# Side-chain replacements in an antibody Fv directed at glutaredoxin

The target is a glutaredoxin from Gammaproteobacteria, a member of a family of small redox proteins. The site addressed here comprises part of a helix, the loop that follows it, and neighbouring strand and loop residues. The binder is an antibody Fv of 232 residues.

Target sequence: MKNIKVLGSGCANCRKTCQVIEEVAFDAGETIQLEKVDAIEEIARYGILRTPGVVMDGKVVHSGGVPEREKVAQWFAHH

Starting design: VH: EVQLVQSGAEVKKPGSSVKVSCKASGYTETKFAASWVRQAPGQGLEWMGVIDTRFDEINYAQKFQGRVTITADESTSTAYMELSSLRSEDTAVYYCARIVARGGHWSTYWGQGTLVTVSS VL: NFMLTQPHSVSESPGKTVTISCTRSSGSIGSDLLQWYQQRPGSAPTTVIYEFKRRMSGVPDRFSGSIDSSSNSASLTISGLKTEDEADYYCQSYTLEDDRFVFGGGTKLTVL

Predicted structure:
């Protein structure tokens, strides 16, 4: 099971990022636990400069914009 | 403690380019984020752009889009800002600002500034 | 897009307290991290406050930062004013969604 945090204020791009991750994980047969982080001080702890951010198992794997499906697939293949 | 040292003052002619460097010491991470800010005489701080080498992110202020290029050399912990097609109104002190995330918090360290004078 | 508005100047006597405001024109003041910088004449800016209210290392605790959602503003408060506090003060927000820095216009503090 992979623990994923999506960092952001709940904007449209943050919601779309969650959807892309859930869809790609489903297609890859991966079990995930996905958490939304929207408190600005908590987001700052990860040191990203642009939201949406994505944290997988404690490591930042994405900063800025909705990630492409191919990029998300690589997270599951490389882990 | 992070210390930032910028390249020396420059005098440039209109239409030329300038490239300012900003080297950090006391910083152990190879990946970094740096912002460039300028200040014309008697004026406030004006943001120019930011680079974040952790995610290959570069963003420029719209005013400078097309004239500014920000780059970084991770091996020397150095950021660069190049401004082309210089005009007299580009006369300013150019600052680098390094964004440091430590202990889950952001803080900003400033270089000493580089005076660029554009005159005929 | 938003602007940060500061008073052009403030003044106060040594030993007194001054507050410098920073008002955000649209969106919430708390939506994006906010910093305060001090710039003495002829010098580079230095960070005084980051993340709304956290003091930079070496900054005296007579400097404090706050935000107020009802006025959509941030404030830098300096108590026990000293003549060395005379400087320009800038607020700055960083928009994480758009990766953009926004500076206030700056406030000249005079200590009479």
């Amino acid at each position: 099971m992979k623990n994923i945090k999506v960092l952001g204020s709940g904007c449209a791009n943050c919601r779309k990022t969650c959807q892309v991750i859930e869809e790609v994980a489903f297609d890859a047969g991966e079990t995930i636990q996905l958490e939304k982080v929207d408190a600005i001080e908590e987001i700052a702890r990860y040191g990203i400069l642009r939201t949406p951010g994505v944290v997988m198992d404690g490591k930042v794997v994405h900063s800025g914009g909705v990630p492409e499906r191919e990029k998300v697939a690589q997270w599951f293949a490389h882990h | 403690e992070v210390q930032l040292v910028q390249s020396g003052a420059e005098v440039k002619k209109p239409g030329s380019s300038v490239k300012v460097s900003c080297k950090a010491s006391g910083y152990t991470e190879t990946k970094f984020a740096a912002s460039w800010v300028r200040q014309a005489p008697g004026q406030g701080l004006e943001w120019m752009g930011v680079i974040d080498t952790r995610f290959d992110e570069i963003n420029y202020a719209q005013k400078f889009q097309g004239r500014v290029t920000i780059t970084a050399d991770e091996s020397t912990s150095t950021a660069y800002m190049e401004l082309s097609s210089l005009r007299s109104e580009d006369t300013a002190v150019y600052y680098c600002a390094r964004i440091v995330a430590r202990g889950g918090h952001w803080s900003t360290y400033w270089g000493q500034g580089t005076l660029v004078t554009v005159s005929s | 897009n938003f602007m940060l508005t500061q008073p052009h100047s403030v003044s106060e006597s040594p030993g007194k307290t001054v507050t410098i405001s920073c008002t955000r024109s649209s969106g919430s003041i708390g939506s994006d991290l906010l910093q305060w910088y001090q710039q003495r004449p002829g010098s580079a800016p230095t960070t005084v406050i980051y993340e709304f209210k956290r003091r930079m290392s070496g900054v005296p605790d007579r400097f404090s930062g706050s935000i107020d959602s009802s006025s959509n503003s941030a404030s830098l408060t300096i108590s026990g004013l000293k003549t060395e506090d005379e400087a320009d003060y800038y607020c700055q927000s960083y928009t994480l969604e758009d990766d953009r820095f926004v500076f206030g216009g700056g406030t000249k503090l005079t200590v009479l």

Numbering is sequential along each chain and follows no antibody scheme. Binder residues carry the prefix VH or VL, and residues without a prefix belong to the target. The site runs from Ile40 to Tyr46 in the helix and from Gly47 to Thr51 in the loop, and also takes in Val60 to Ser63 and Cys11. All structures and binding effects described here are inferred by computation, not observed. Each trial modifies the best design so far.

## 1. VL Leu96Ile

The replacement VL Leu96Ile, in CDR-L3, is predicted to be deleterious. The leucine lies against Ile40, Leu49 and Thr51 and shares a backbone-to-backbone hydrogen bond with Thr51. The variant cannot be placed reliably on the target, so its contacts offer no explanation. The starting design is retained.

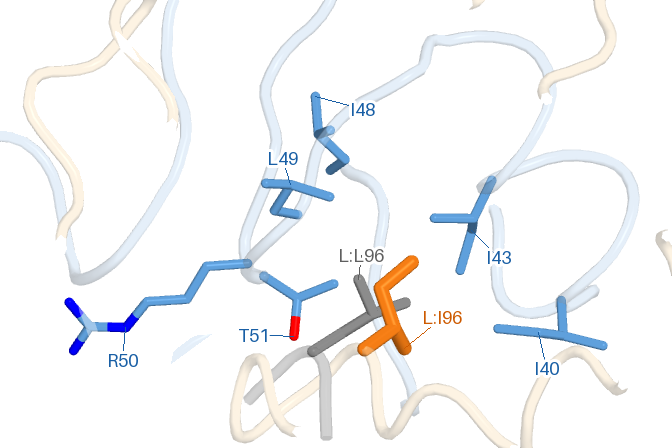
VL Leu96Ile near Ile40, Leu49 and Thr51, with the old side chain in gray, the new one in orange and target residues in blue. In every panel, a dashed line is a polar contact in that particular model; the description keeps to bonds found in a majority of the models.

## 2. VL Asp99Phe

Predicted affinity is higher with VL Asp99Phe, also in CDR-L3. The aspartate rests against Arg50 alone, whereas phenylalanine reaches both Arg50 and Leu49. Covering the nonpolar leucine appears to be worth more than keeping a negative charge near the arginine. The replacement is carried forward.

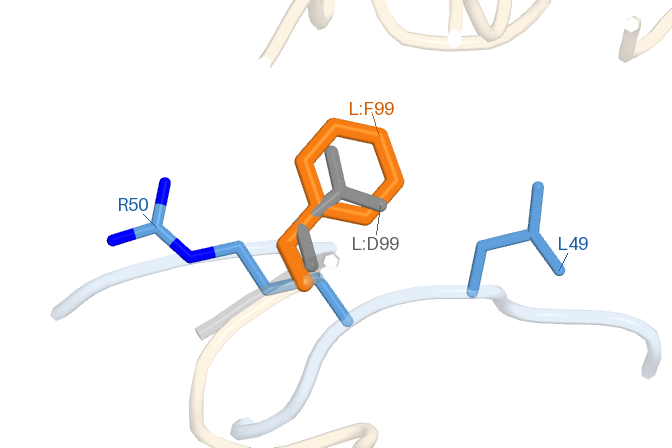
VL Asp99Phe beside Leu49 and Arg50.

## 3. VH Ala101His

In CDR-H3, VH Ala101His is predicted to be beneficial. Alanine makes no lasting contact, but histidine lies against Gly47 and forms hydrogen bonds to the backbone of Ala44, Arg45 and Gly47. The end of a helix often exposes carbonyl groups, which may be why a polar ring suits this position. Although VH Ala33 loses its contact with Leu49, the histidine is kept.

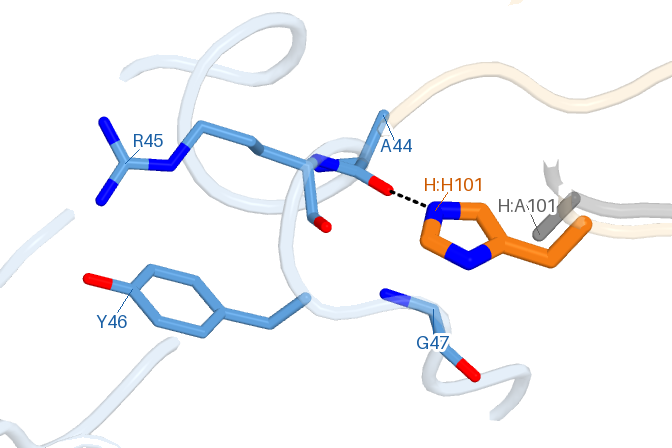
VH Ala101His with Ala44, Arg45, Tyr46 and Gly47.

## 4. VH Glu57Gln

VH Glu57Gln, in CDR-H2, raises predicted affinity. In the best design so far, the glutamate forms a salt bridge with Arg50. Glutamine instead lies along Arg50 and forms a hydrogen bond to the Ser63 backbone, while VH Trp106 loses its bond to the Ala44 backbone. The salt bridge may not repay the cost of stripping water from a charged group. Glutamine is carried forward.

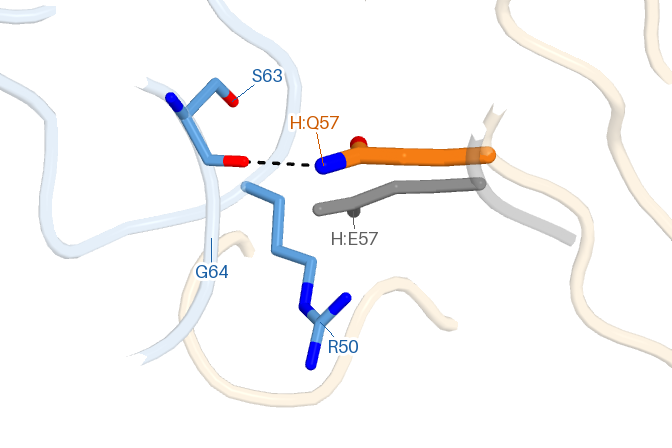
VH Glu57Gln among Arg50, Ser63 and Gly64.

## 5. VL Leu33Gly

Predicted affinity is lower with VL Leu33Gly, in CDR-L1. Leucine sits against Ile40, which glycine only grazes. The lost hydrophobic contact, perhaps with added backbone flexibility, seems to outweigh a contact gained between VH Ile99 and Leu49. The leucine stays.

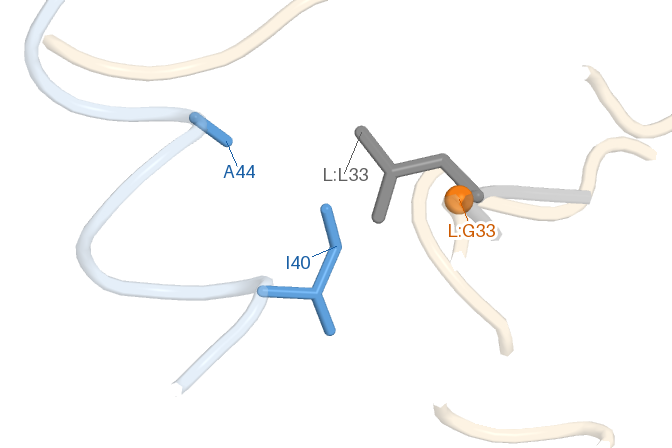
VL Leu33Gly opposite Ile40 and Ala44.

## 6. VH Ile99Glu and VL Phe52Leu

Together, VH Ile99Glu in CDR-H3 and VL Phe52Leu in CDR-L2 are predicted to be neutral. The isoleucine only brushes Leu49, and glutamate has no persistent target contact. The phenylalanine rests on Ile40, whereas leucine makes marginal contact with Ile40 and Glu41. Both positions may be tolerant, although opposing effects could also cancel. Neither replacement is adopted.

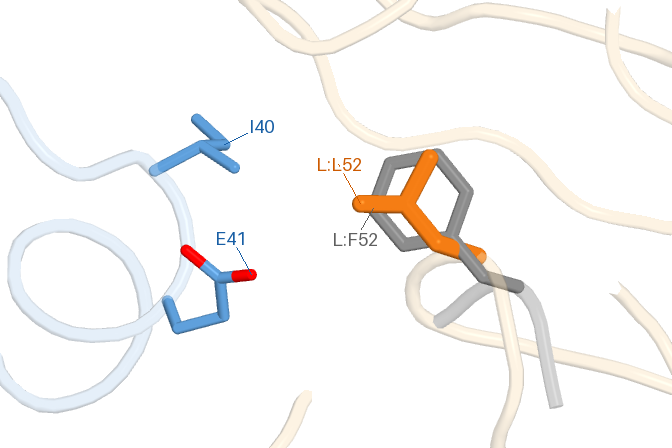
VL Phe52Leu near Ile40 and Glu41.

## 7. VH His101Tyr

VH His101Tyr is predicted to be deleterious. Tyrosine lies against Gly47 and Leu49 but makes none of the histidine's hydrogen bonds to the backbone of Ala44, Arg45 and Gly47. Elsewhere, VH Ile99 gains contact with Leu49 and VH Trp106 recovers its bond to Ala44. The result suggests that histidine offers a polar fit that an aromatic ring alone cannot supply, and it is retained.

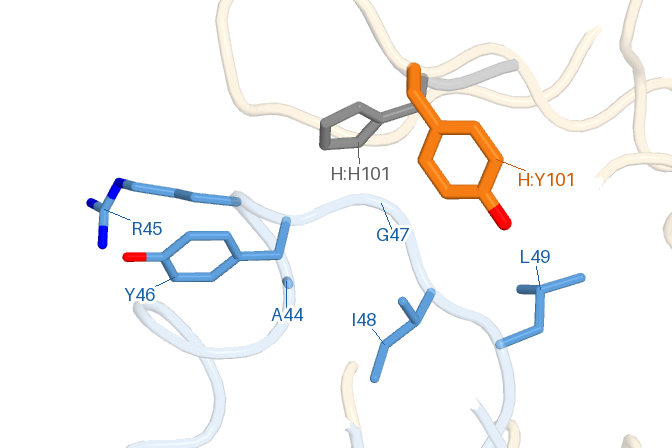
VH His101Tyr along the target segment from Ala44 to Leu49.

## 8. VH Gln57Glu and VL Leu96Phe

Combining VH Gln57Glu with VL Leu96Phe lowers predicted affinity. Glutamate restores the Arg50 salt bridge and gives up the bond to the Ser63 backbone. Phenylalanine keeps the leucine's contacts and adds Ile48, while VH Trp106 and VL Tyr94 gain hydrogen bonds to the backbone of Ala44 and Leu49, respectively. Reversing trial 4 could account for the loss despite these gains, so the effect of phenylalanine is unresolved. The pair is set aside.

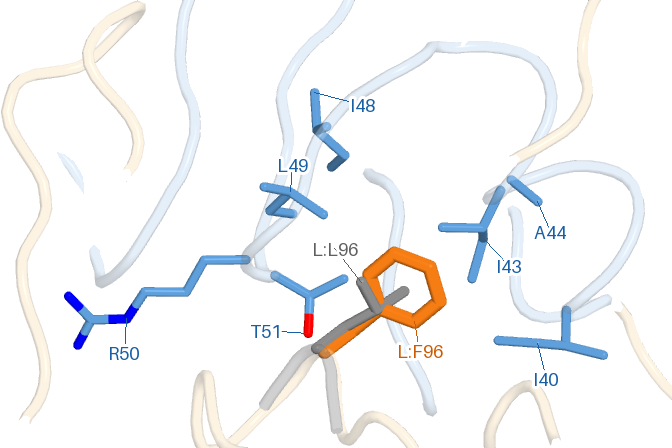
VL Leu96Phe with target residues including Ile40, Ile48, Leu49 and Thr51.

## 9. VL Glu97Tyr

With VL Glu97Tyr, in CDR-L3, predicted affinity is lower. Glutamate lies against Cys11, whereas tyrosine leaves that residue and only skims Thr51. The larger ring apparently finds no surface to compensate, and the glutamate remains.

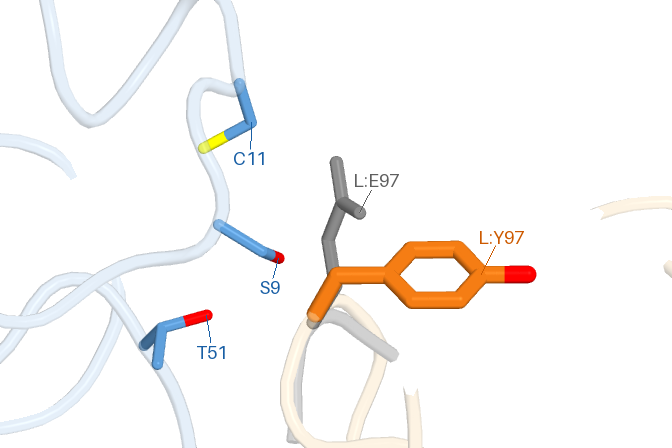
VL Glu97Tyr near Ser9, Cys11 and Thr51.

## 10. VL Leu96Ile and VL Glu97Phe

The adjacent replacements VL Leu96Ile and VL Glu97Phe are predicted to be strongly deleterious. Isoleucine preserves the leucine's contacts, including the backbone bond with Thr51, and adds Arg50. Phenylalanine still meets Cys11. These contacts do not explain the loss, although it agrees with trials 1 and 9, which tested the same isoleucine and a similar ring separately. Neither replacement is kept.

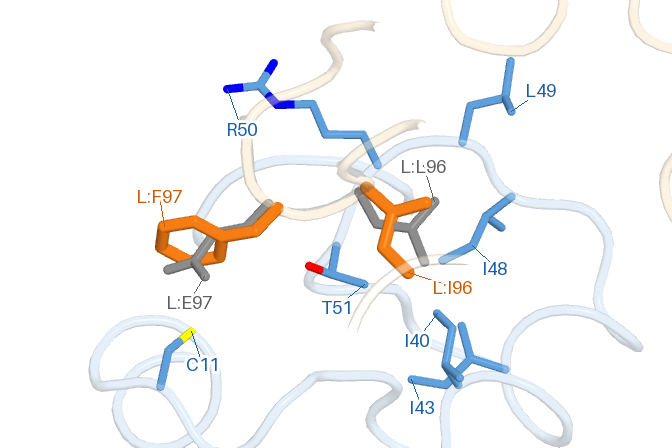
VL Leu96Ile and VL Glu97Phe with target residues including Cys11, Ile40, Leu49, Arg50 and Thr51.

## 11. VH Trp106Lys

VH Trp106Lys, in CDR-H3, reduces predicted affinity. Tryptophan spans Ala44, Gly47, Ile48 and Leu49, whereas lysine covers only Gly47 and Leu49 and forms a hydrogen bond to the Ile48 backbone. VH His101 gains contact with Tyr46 but loses its bond to Ala44, and VL Phe52 parts from Ile40. A flexible, charged chain is probably a poor substitute for a broad ring on this largely nonpolar patch. Tryptophan is retained.

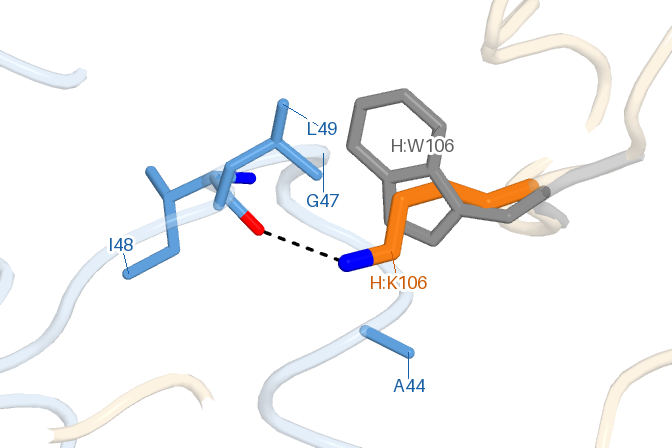
VH Trp106Lys with Ala44, Gly47, Ile48 and Leu49.

## 12. VH Phe55Ser

In CDR-H2, VH Phe55Ser is predicted to be deleterious. Phenylalanine covers the strand residues Val60, His62 and Ser63, while serine scarcely reaches Ser63. VH Gln57 also loses contact with Arg50. New bonds from VH Trp106 to the Ala44 backbone and from VL Tyr94 to the Leu49 backbone seem insufficient to offset the uncovered strand. The phenylalanine stays.

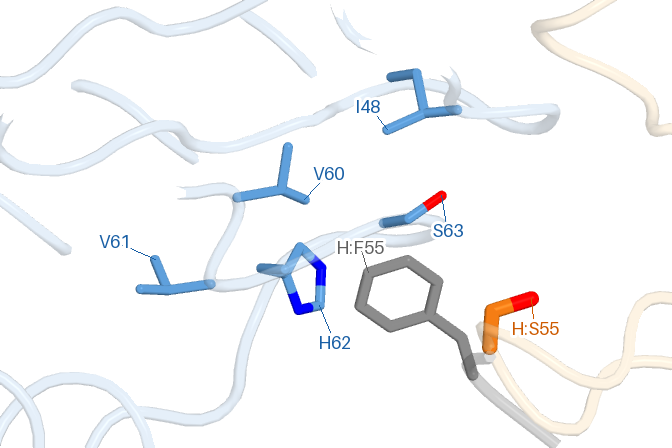
VH Phe55Ser beside Ile48 and the strand from Val60 to Ser63.

## 13. VH Gln57Leu

Predicted affinity is essentially unchanged by VH Gln57Leu. Leucine rests against Ser63, without the glutamine's Arg50 contact or its bond to the Ser63 backbone. Read alongside trial 4, this suggests that removing the negative charge matters more than forming that particular bond. Glutamine remains in the best design so far.

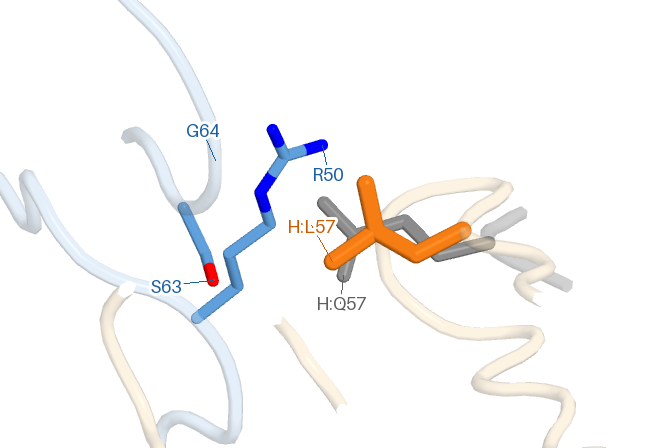
VH Gln57Leu near Arg50, Ser63 and Gly64.

## 14. VH His101Asn and VL Asp32Trp

Predicted affinity is much lower when VH His101Asn accompanies VL Asp32Trp, in CDR-L1. Asparagine keeps the bond to Ala44 and the contact with Gly47, but loses the bonds to Arg45 and Gly47. Tryptophan covers Ile40, Ile43 and Ala44, where aspartate only grazes Ile40, and VH Trp106 regains its Ala44 bond. However, VL Leu33 loses Ile40, and VL Leu96 loses both Ile40 and Leu49. Crowding by the new ring and reduced hydrogen bonding are both plausible causes and cannot be separated. The pair is discarded.

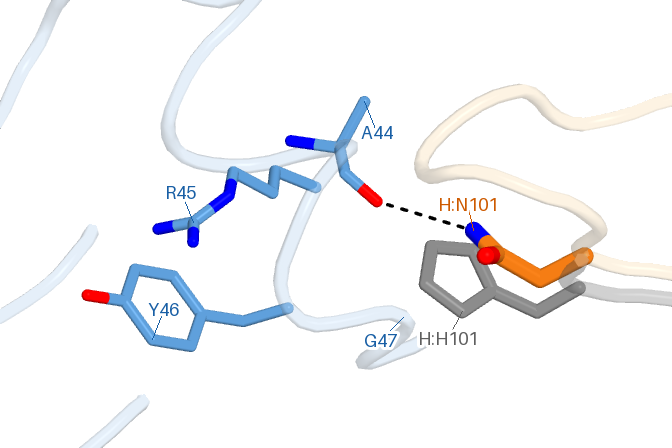
VH His101Asn with Ala44, Arg45, Tyr46 and Gly47.

## 15. VH Gln57Asn and VL Thr95Asp

The pairing of VH Gln57Asn with VL Thr95Asp, in CDR-L3, is predicted to be beneficial. Asparagine preserves the glutamine's contacts and adds a hydrogen bond to Arg50. Aspartate, like the threonine before it, only brushes Leu49. VH Ile99 gains contact with Leu49, while VH Asp52 loses Leu49 and VL Leu96 loses Ile40. The shorter amide may fit better between Arg50 and Ser63, but neither replacement is tested alone. Both are carried forward.

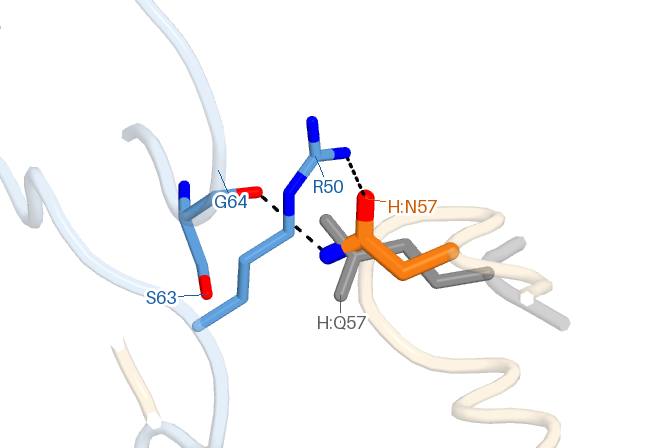
VH Gln57Asn among Arg50, Ser63 and Gly64.

## 16. VH His101Trp and VL Phe99Thr

VH His101Trp with VL Phe99Thr lowers predicted affinity sharply. Tryptophan lies against Arg45, Tyr46 and Gly47 without the histidine's bonds to the Ala44 and Arg45 backbone, and threonine keeps Arg50 but loses Leu49. VH Asn57 also loses its bond to Arg50 and VH Trp106 its contact with Ala44, although VH Asp52 now meets Leu49 and VL Leu33 meets Ala44. Each replacement removes a feature associated with an earlier gain, so both may contribute. Neither is adopted.

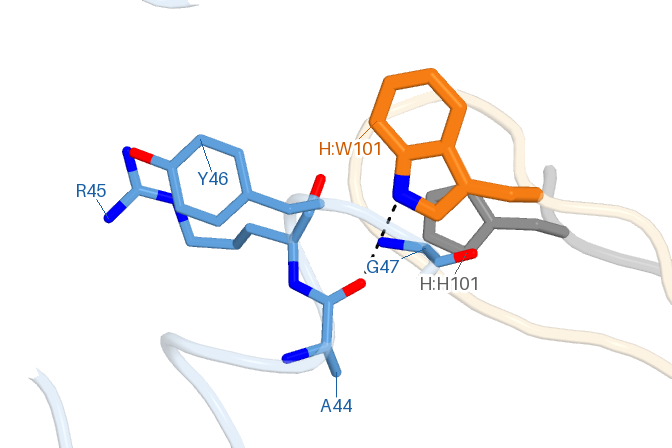
VH His101Trp beside Ala44, Arg45, Tyr46 and Gly47.

## The resulting design and the target's preferences

The best design overall is that of trial 15, which differs from the start by VH Glu57Asn, VH Ala101His, VL Thr95Asp and VL Asp99Phe. Its predicted affinity is much higher than that of the starting design, and its interface is modelled with confidence.

Final design: VH: EVQLVQSGAEVKKPGSSVKVSCKASGYTETKFAASWVRQAPGQGLEWMGVIDTRFDNINYAQKFQGRVTITADESTSTAYMELSSLRSEDTAVYYCARIVHRGGHWSTYWGQGTLVTVSS VL: NFMLTQPHSVSESPGKTVTISCTRSSGSIGSDLLQWYQQRPGSAPTTVIYEFKRRMSGVPDRFSGSIDSSSNSASLTISGLKTEDEADYYCQSYDLEDFRFVFGGGTKLTVL

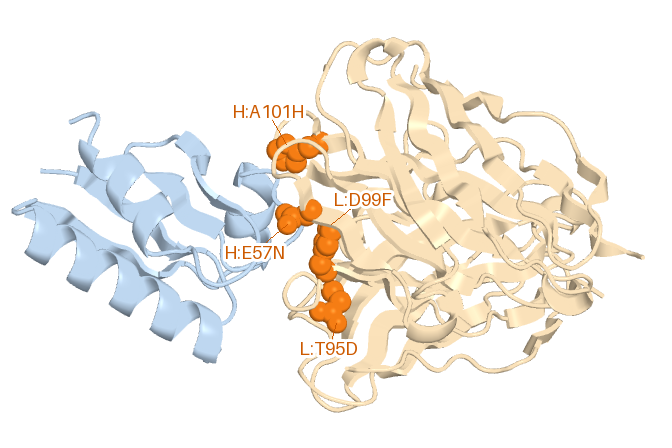
The whole final complex, with the target in pale blue, the binder in pale orange and the side chains that differ from the start as orange spheres.

The predictions favor a binder that surrounds Leu49 with nonpolar side chains: tryptophan at VH 106, phenylalanine at VL 99 and leucine at VL 96, whose backbone also pairs with Thr51. Around this centre, they favor phenylalanine at VH 55 over the strand, leucine at VL 33 against Ile40, and glutamate rather than an aromatic ring at VL 97 beside Cys11. Histidine is preferred at VH 101, where it bonds to the backbone at the end of the helix. At VH 57, an uncharged side chain is preferred to glutamate despite the nearby Arg50, and the best combination tried has asparagine there together with VL Asp95.

The predictions disfavor shrinking VL Leu33 or VH Phe55 to very small residues, placing lysine at VH 106 or isoleucine at VL 96, and trading the hydrogen bonds of VH His101 for a larger ring. Additional contacts do not by themselves raise predicted affinity, particularly when neighbouring residues lose theirs.